Nanobody substitutions at an interface with arsenate reductase

The target is arsenate reductase from Micrococcales: MTTAAAITKPTVLFICQHNAGRSQLGAHLLDVVAPGEFVSTSAGLKPAAEINPVVAESLHELGVDTSAARPRLVTEDDLADADVVVVMKPGLALPGPVAGRLVEWEFPNPEEWDLDGVRGMRDAVAAQVRELAADLTAAR

The starting nanobody, numbered sequentially along its chain: QLQLVESGGGLVQAGGSLRLSCTASGSADYMGWFRQGPGKEREFVAVISVEKRKAYYVDSVKGRFTISRDNAKNTLYLQMNSLKSEDTAVYYCAALLTREPLYFYWGKGTRVTVSS

Backbone model:
């Protein structure tokens, strides 16, 4: 009996170079601003060993648990499976075509930034993510 | 509540300069500039920590743009040099309070057009 259709949440994949800062902010903040509405994930072209600790601290200030956050390499399957791919800077050399919607943002690499700078960027990413979430909800 | 008023936008030829200003009605913990070009998403340009006065820039404007603040006038500036056509956008002043995370206060924007 198929009386209830499965509700499929769109998958949003955030990509930056190292998956340690910008894309981690994008993915976690999407869950903060639109809880339960999306499958939020992130990856990088050359993943770092761990999430940037200042970025993690900025997320912890919002009550976000980053203990499971692991930078990982983006794959062709990731690009084929995502409903939305968000690149956190222009010109990233993706390993294959994007099947869904490609969104290009431009955020600086926060690797050398202190917490005040990262807070500013975190909240800037949150504003952009909130607009994206609203746009995606309206399109459905 | 916190109000931000931008000024200084206009038409300028490539290679030229403009200085944008933003006057805030109250204190903020950090302030910044964003821009929205034709057909593009609003994007980060620069942010400055008010207390530490440390500035952070998107790579595409490093070395050309300088963010600064006059504490006495409660005014944020963006000095834009060596302007390029891709810098054409509406520029928005933004401010954040650490006690109200995730909630930017925005100005209405000032238009910058860079002609070739």
């Amino acid at each position: 009996m198929t009386t209830a259709a499965a509700i499929t949440k769109p998958t949003v994949l955030f990509i930056c170079q190292h998956n340690a800062g910008r894309s981690q902010l994008g993915a976690h903040l999407l869950d903060v601003v639109a809880p339960g509405e999306f499958v939020s994930t992130s990856a990088g072209l050359k993943p770092a060993a761990e999430i940037n600790p200042v970025v993690a601290e900025s997320l912890h200030e919002l009550g976000v648990d980053t203990s499971a956050a692991r930078p990982r390499l983006v794959t062709e399957d990731d690009l084929a499976d995502a409903d939305v791919v968000v690149v956190m800077k222009p010109g990233l050399a993706l390993p294959g075509p994007v099947a869904g919607r490609l969104v290009e943002w431009e955020f600086p690499n926060p690797e050398e930034w202190d917490l005040d700078g990262v807070r500013g960027m975190r909240d800037a990413v949150a504003a952009q993510v909130r607009e994206l979430a609203a746009d995606l909800t309206a399109a459905r | 509540q916190l109000q931000l008023v931008e000024s200084g936008g206009g038409l300028v030829q490539a290679g030229g300069s403009l200085r944008l200003s933003c006057t805030a009605s109250g204190s903020a913990d950090y302030m910044g500039w964003f821009r929205q070009g034709p057909g593009k998403e609003r994007e980060f340009v620069a942010v400055i920590s008010v207390e530490k006065r440390k500035a952070y820039y998107v790579d595409s404007v490093k070395g050309r743009f300088t963010i600064s603040r006059d504490n006495a006038k409660n005014t944020l500036y963006l000095q834009m040099n060596s302007l390029k056509s891709e810098d054409t956008a509406v520029y928005y002043c933004a401010a954040l309070l650490t006690r109200e995370p995730l909630y930017f206060y925005w100005g209405k924007g000032t238009r910058v057009t860079v002609s070739s």

Nothing here is measured in a lab: every structure and every outcome is a computed prediction.

Step 1. Following Y56M, predicted binding is reduced. The binder's Y56 rests against target W113 and G117 and hydrogen-bonds to target D114. Methionine keeps the packing but not the hydrogen bond, which may account for the loss here. The starting design remains the parent, the best design so far, on which each substitution is made.

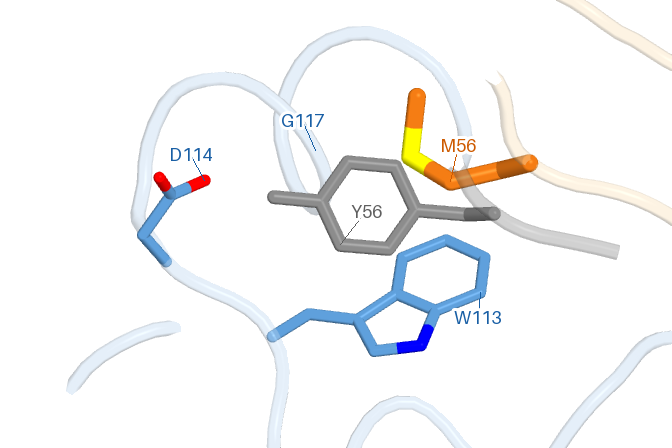
Y56M beside target W113, D114 and G117, with the old side chain gray, the new one orange and target residues blue. Here and below, any dashes link polar atoms that lie close in one sampled model; the discussion ignores those that don't recur across predictions.

Step 2. Relative to the parent, S49E, P101H and F104I together weaken the modelled association. In the binder, E49 finds no stable partner, and H101 trades contact with target L62 for a backbone hydrogen bond to target R130. I104 meets target A127, whereas the phenylalanine lay against target D123 and A124. An acid near target D116 or the lost ring could each be costly, but their effects cannot be separated.

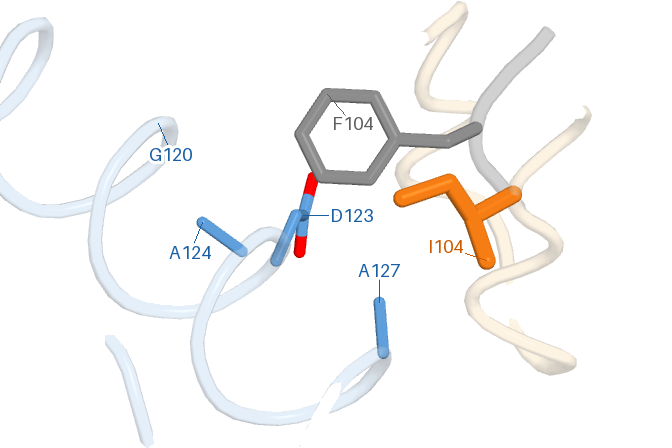
F104I with target G120, D123, A124 and A127.

Step 3. All told, the L96F variant is predicted to bind more strongly. The binder's leucine touches target D123, while phenylalanine also reaches neighboring A124, plausibly covering more of that helix. Elsewhere, binder E41 gains a salt bridge to target R101 and swaps packing on target W105 for a hydrogen bond. This variant becomes the parent.

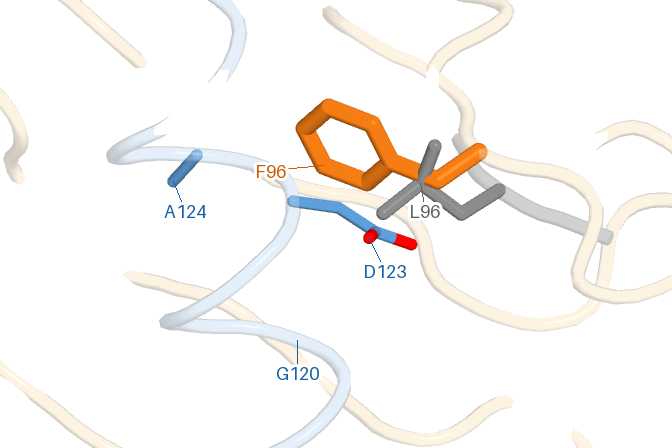
L96F with target G120, D123 and A124.

Step 4. Carrying Y30F, the binder is expected to attach about as firmly as before. Tyrosine lies against target D116, R119 and G120; phenylalanine retains only the first of these. The hydroxyl thus seems dispensable, but a tie leaves the parent unchanged.

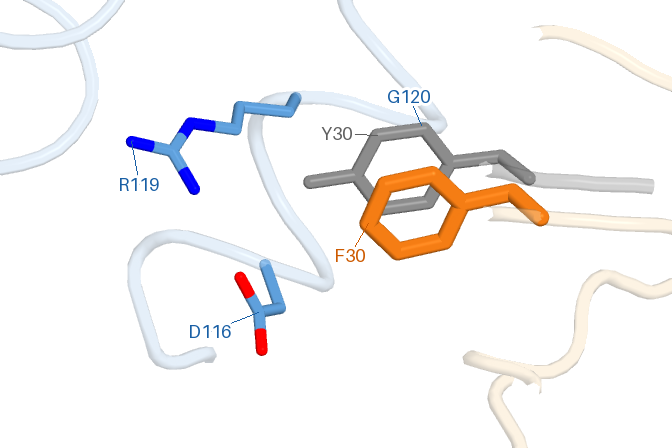
Y30F with target D116, R119 and G120.

Step 5. Made on the parent containing F96, Y56M leaves predicted binding essentially as it is. Methionine again stays against target W113 and G117 and loses the bond to target D114. The same local change is costly in step 1, so its price appears to depend on the rest of the binder.

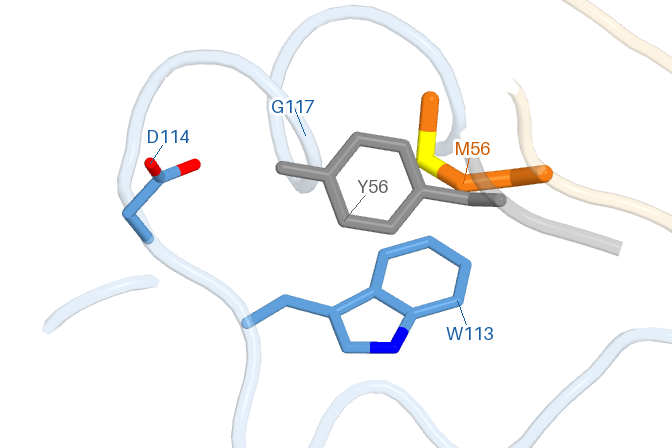
Y56M with target W113, D114 and G117.

Step 6. Against the parent, the Y30R variant roughly ties on computed affinity. Arginine forms a salt bridge with target D123 but sits near the target's positive R119 and R122, and binder K52 loses its salt bridge to target D116. Attraction and repulsion may cancel on this patch of mixed charge. The substitution is not kept.

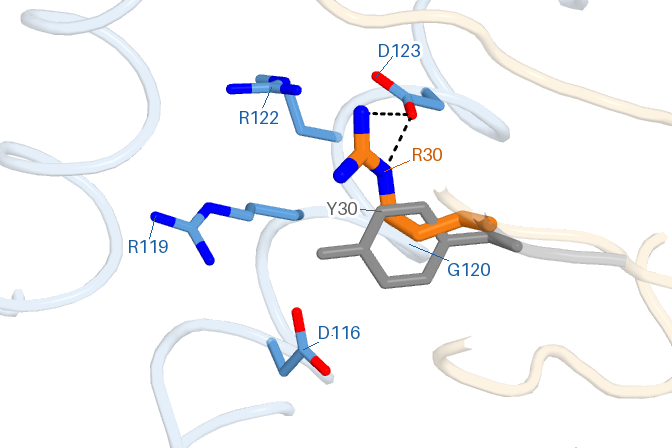
Y30R with target D116, R119, R122 and D123.

Step 7. Following Y30F, V50I and A55G, predicted binding is enhanced. F30 keeps the tyrosine's contacts with target D116, R119 and G120, while binder positions 50 and 55 have no lasting contact before or after. New hydrogen bonds join binder S49 to target D116 and binder Y56 to the backbone of target G117, although K52 loses its salt bridge. Since Y30F alone ties, the other substitutions may help indirectly, perhaps by adjusting the binder's shape. All three enter the parent.

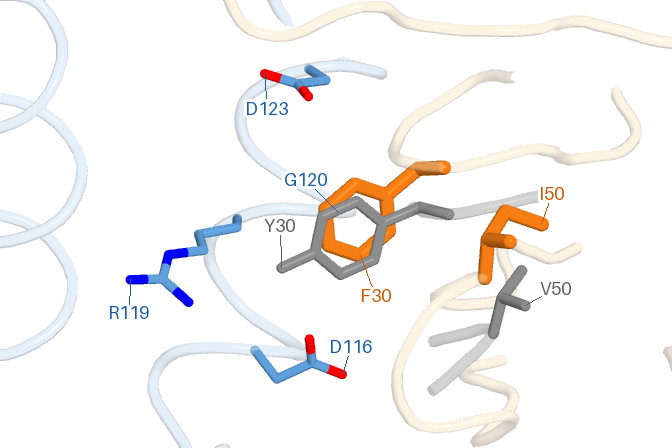
Y30F and V50I with target D116, R119, G120 and D123.

Step 8. Relative to the parent, L97S does not appreciably alter the modelled association. Neither side chain steadily engages the target, which probably explains why a small polar residue can replace a hydrophobic one. The parent retains L97.

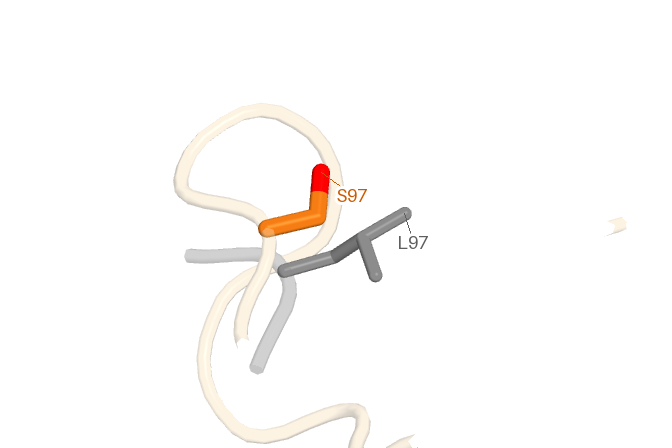
L97S, with no target residue near enough to draw.

Step 9. Overall, the Y56L variant is predicted to bind more weakly. Leucine still touches target W113 and G117, but the tyrosine's hydrogen bonds to target D114, D116 and the G117 backbone disappear. Those bonds appear useful in this parent, though step 5 shows that tyrosine is not always required.

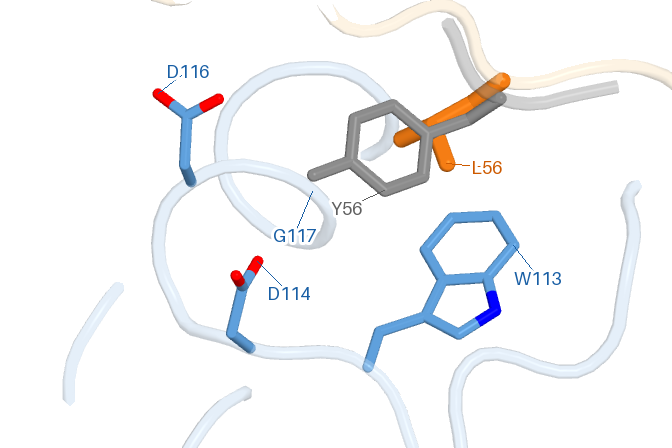
Y56L with target W113, D114, D116 and G117.

Step 10. Carrying K52N, Y56K and L102D, the binder is expected to attach far less firmly. In the parent, K52 touches target D116, Y56 lies against target W113 and G117, and L102 meets target L62. The variant cannot be placed reliably, so its contacts are unknown. Putting charges where uncharged side chains packed is one plausible cause.

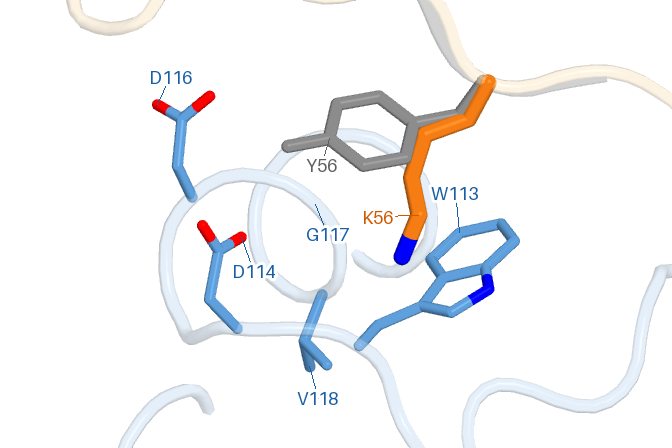
Y56K, with the variant overlaid on the parent's pose, near target W113, D114, D116 and G117.

Step 11. What Y56W, F96E and L102W do to predicted binding is weaken it greatly. Again there is no trustworthy model of the complex. The parent's F96 lies against target D123, A124 and A127, so glutamate there might be repelled by the aspartate. The bulky tryptophans could also crowd their sites, and no single substitution can be blamed.

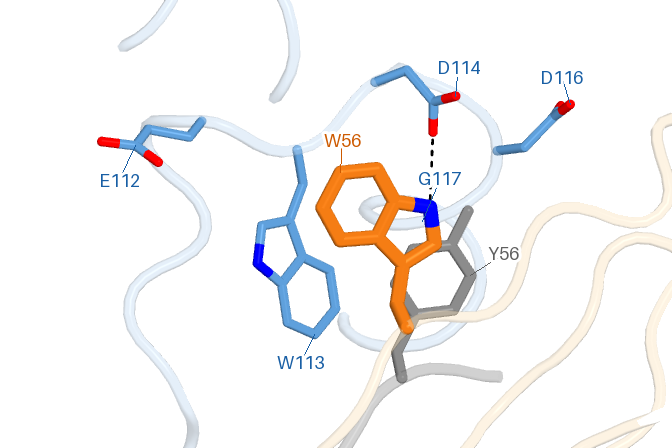
Y56W with target E112, W113, D114, D116 and G117.

Step 12. Against the parent, the variant with Y56F, L102W and F104I loses heavily on computed affinity. F56 preserves the tyrosine's packing but none of its hydrogen bonds. I104 keeps target A127 while letting go of target A126 and R130. W102 adds target V32 and V33 to the existing L62 contact, so broader contact at one position does not guarantee a better design.

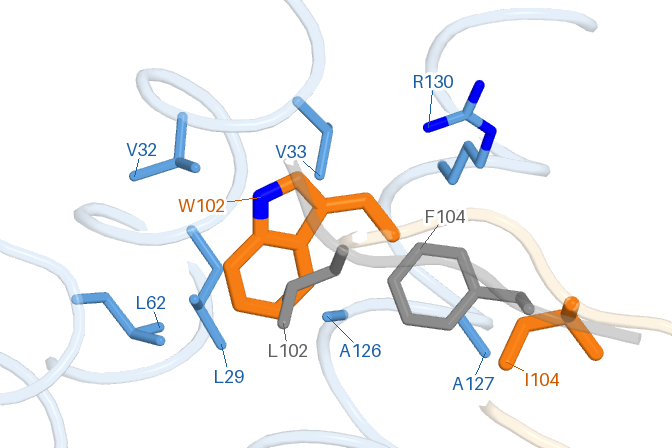
L102W and F104I with target V32, V33, L62, A126, A127 and R130.

Step 13. Following L102Q, predicted binding is reduced. Leucine touches target L62, whereas glutamine settles against nothing. Binder Y103 picks up contacts with target D123 and A126, apparently without compensating. A polar amide probably suits this hydrophobic patch poorly.

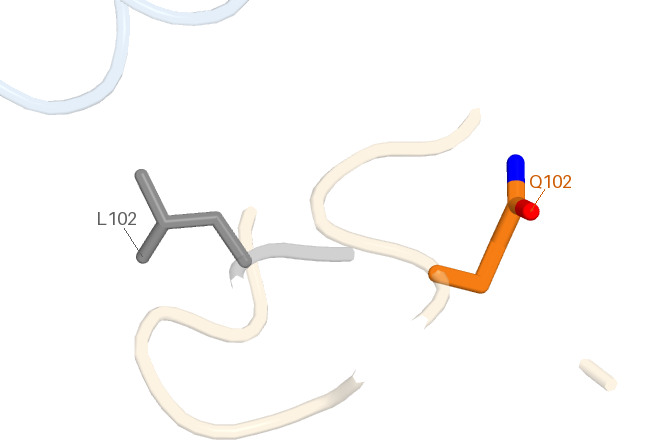
L102Q, with the parent overlaid on the new pose and no target residue near enough to draw.

Step 14. Relative to the parent, F96Y weakens the modelled association. Tyrosine hydrogen-bonds to the backbone of target R119 and G120 but leaves target A124 and A127. Binder F104 also loses target A126 and R130, and binder Y56 loses its bond to target G117. Accommodating the hydroxyl may disturb more than its bonds repay.

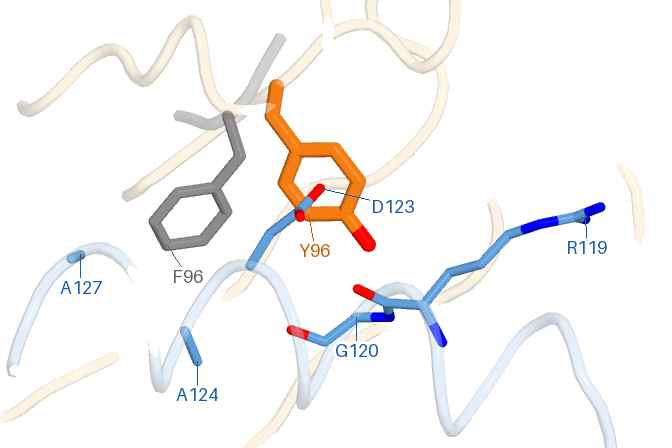
F96Y with target R119, G120, D123, A124 and A127.

Step 15. All told, the variant with F30M, S49R and K52Y is predicted to bind more weakly. R49 replaces the serine's hydrogen bond to target D116 with a salt bridge, but Y52 only grazes that aspartate. M30 keeps target G120 and loses target D116 and R119. The lost packing may outweigh the new charge pair. The parent is still the design from step 7.

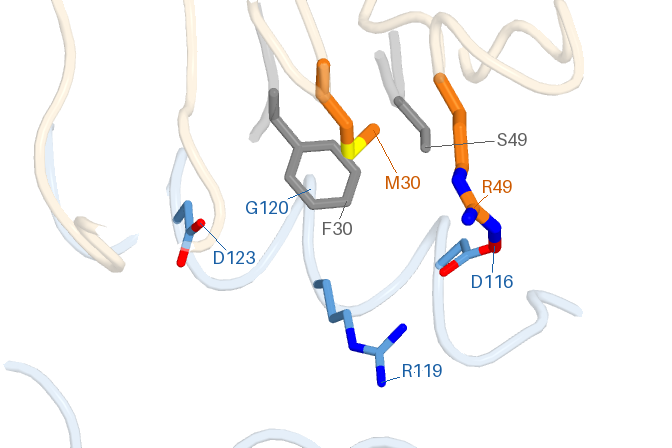
F30M and S49R with target D116, R119, G120 and D123.

Step 16. Carrying F96L, the binder is expected to attach far more firmly. Phenylalanine covered target D123, A124 and A127, yet leucine makes no persistent contact. Instead, binder F30 takes up target D123 and A124, so the smaller residue may make room for that ring. This reverses step 3, suggesting that the preference at position 96 depends on the substitutions from step 7. The variant becomes the parent.

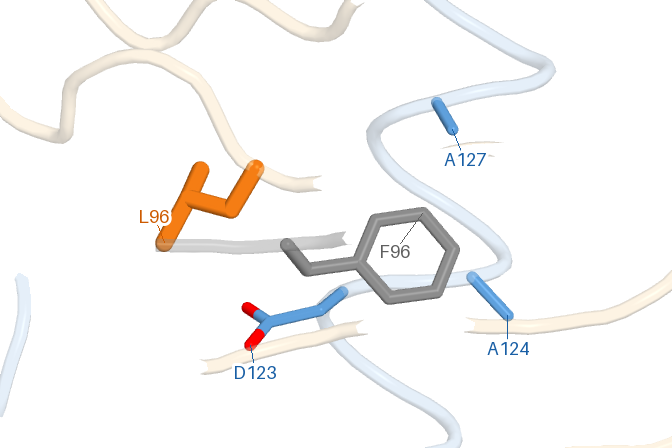
F96L with target D123, A124 and A127.

Step 17. The predicted effect of L102V is to weaken binding greatly. In this parent, leucine nestles against target V32, V33 and A126, while valine only brushes target L62, D123 and R130. Binder I50 and E51 also lose backbone hydrogen bonds to target D116. Valine is hydrophobic too, so length or shape seems to matter as well.

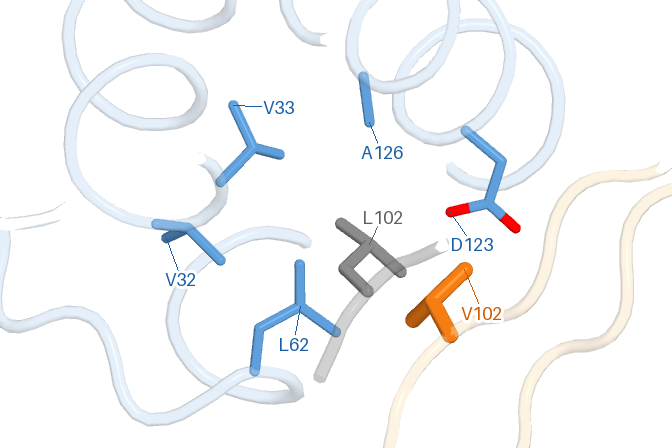
L102V with target V32, V33, L62, D123 and A126.

Step 18. Against the parent, the Y103D variant loses by a wide margin on computed affinity. Tyrosine leans on target R130. Aspartate, despite its complementary charge, forms no stable contact, and binder F30 slips from target D123 and A124 to D116 and R119. The tyrosine ring may help hold the whole binder in position.

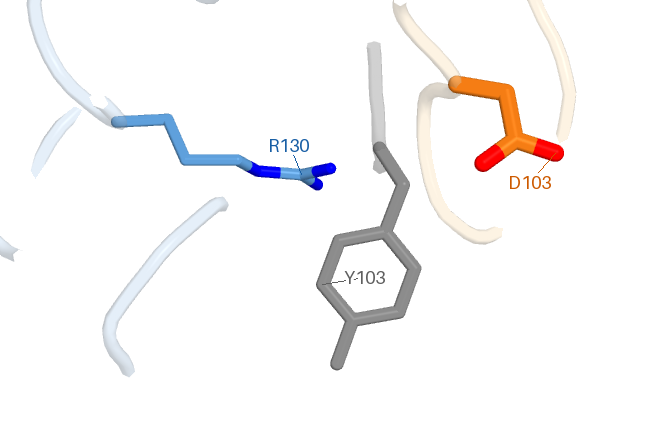
Y103D with target R130.

The best design overall is that of step 16, which is predicted to bind far better than the start. It differs from the start by Y30F, V50I and A55G, with position 96 back at leucine.

Its sequence is: QLQLVESGGGLVQAGGSLRLSCTASGSADFMGWFRQGPGKEREFVAVISIEKRKGYYVDSVKGRFTISRDNAKNTLYLQMNSLKSEDTAVYYCAALLTREPLYFYWGKGTRVTVSS

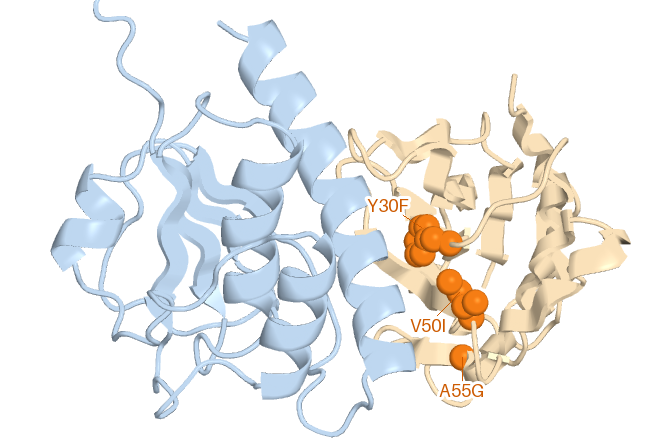
The final complex, with the target pale blue, the binder pale orange and side chains that differ from the start as orange spheres.

The predictions favor a binder that covers the target helix around D123 to R130 with aromatic and hydrophobic side chains. Binder F30 lies on target D123 and A124, F104 on target D123, A126 and A127, and Y103 on target R130. At binder position 102, leucine fits against target V32, V33 and A126 and outperforms both glutamine and valine. Binder F34, F44 and W106 extend this surface, though they are never varied.

At target W113 and G117, the predictions favor tyrosine at binder position 56: no replacement improves on it, even though its hydrogen bonds are absent from the final model. Binder residues 49 to 52 hold target D116 through a serine and backbone hydrogen bonds. Position 96 is best chosen in context, with leucine favored once F30, I50 and G55 are present.

The predictions disfavor a polar or shorter side chain at binder position 102, aspartate at 103 and tyrosine at 96. They also caution against giving up packing for a new salt bridge or hydrogen bond at positions 30 and 96, where that trade brings no gain.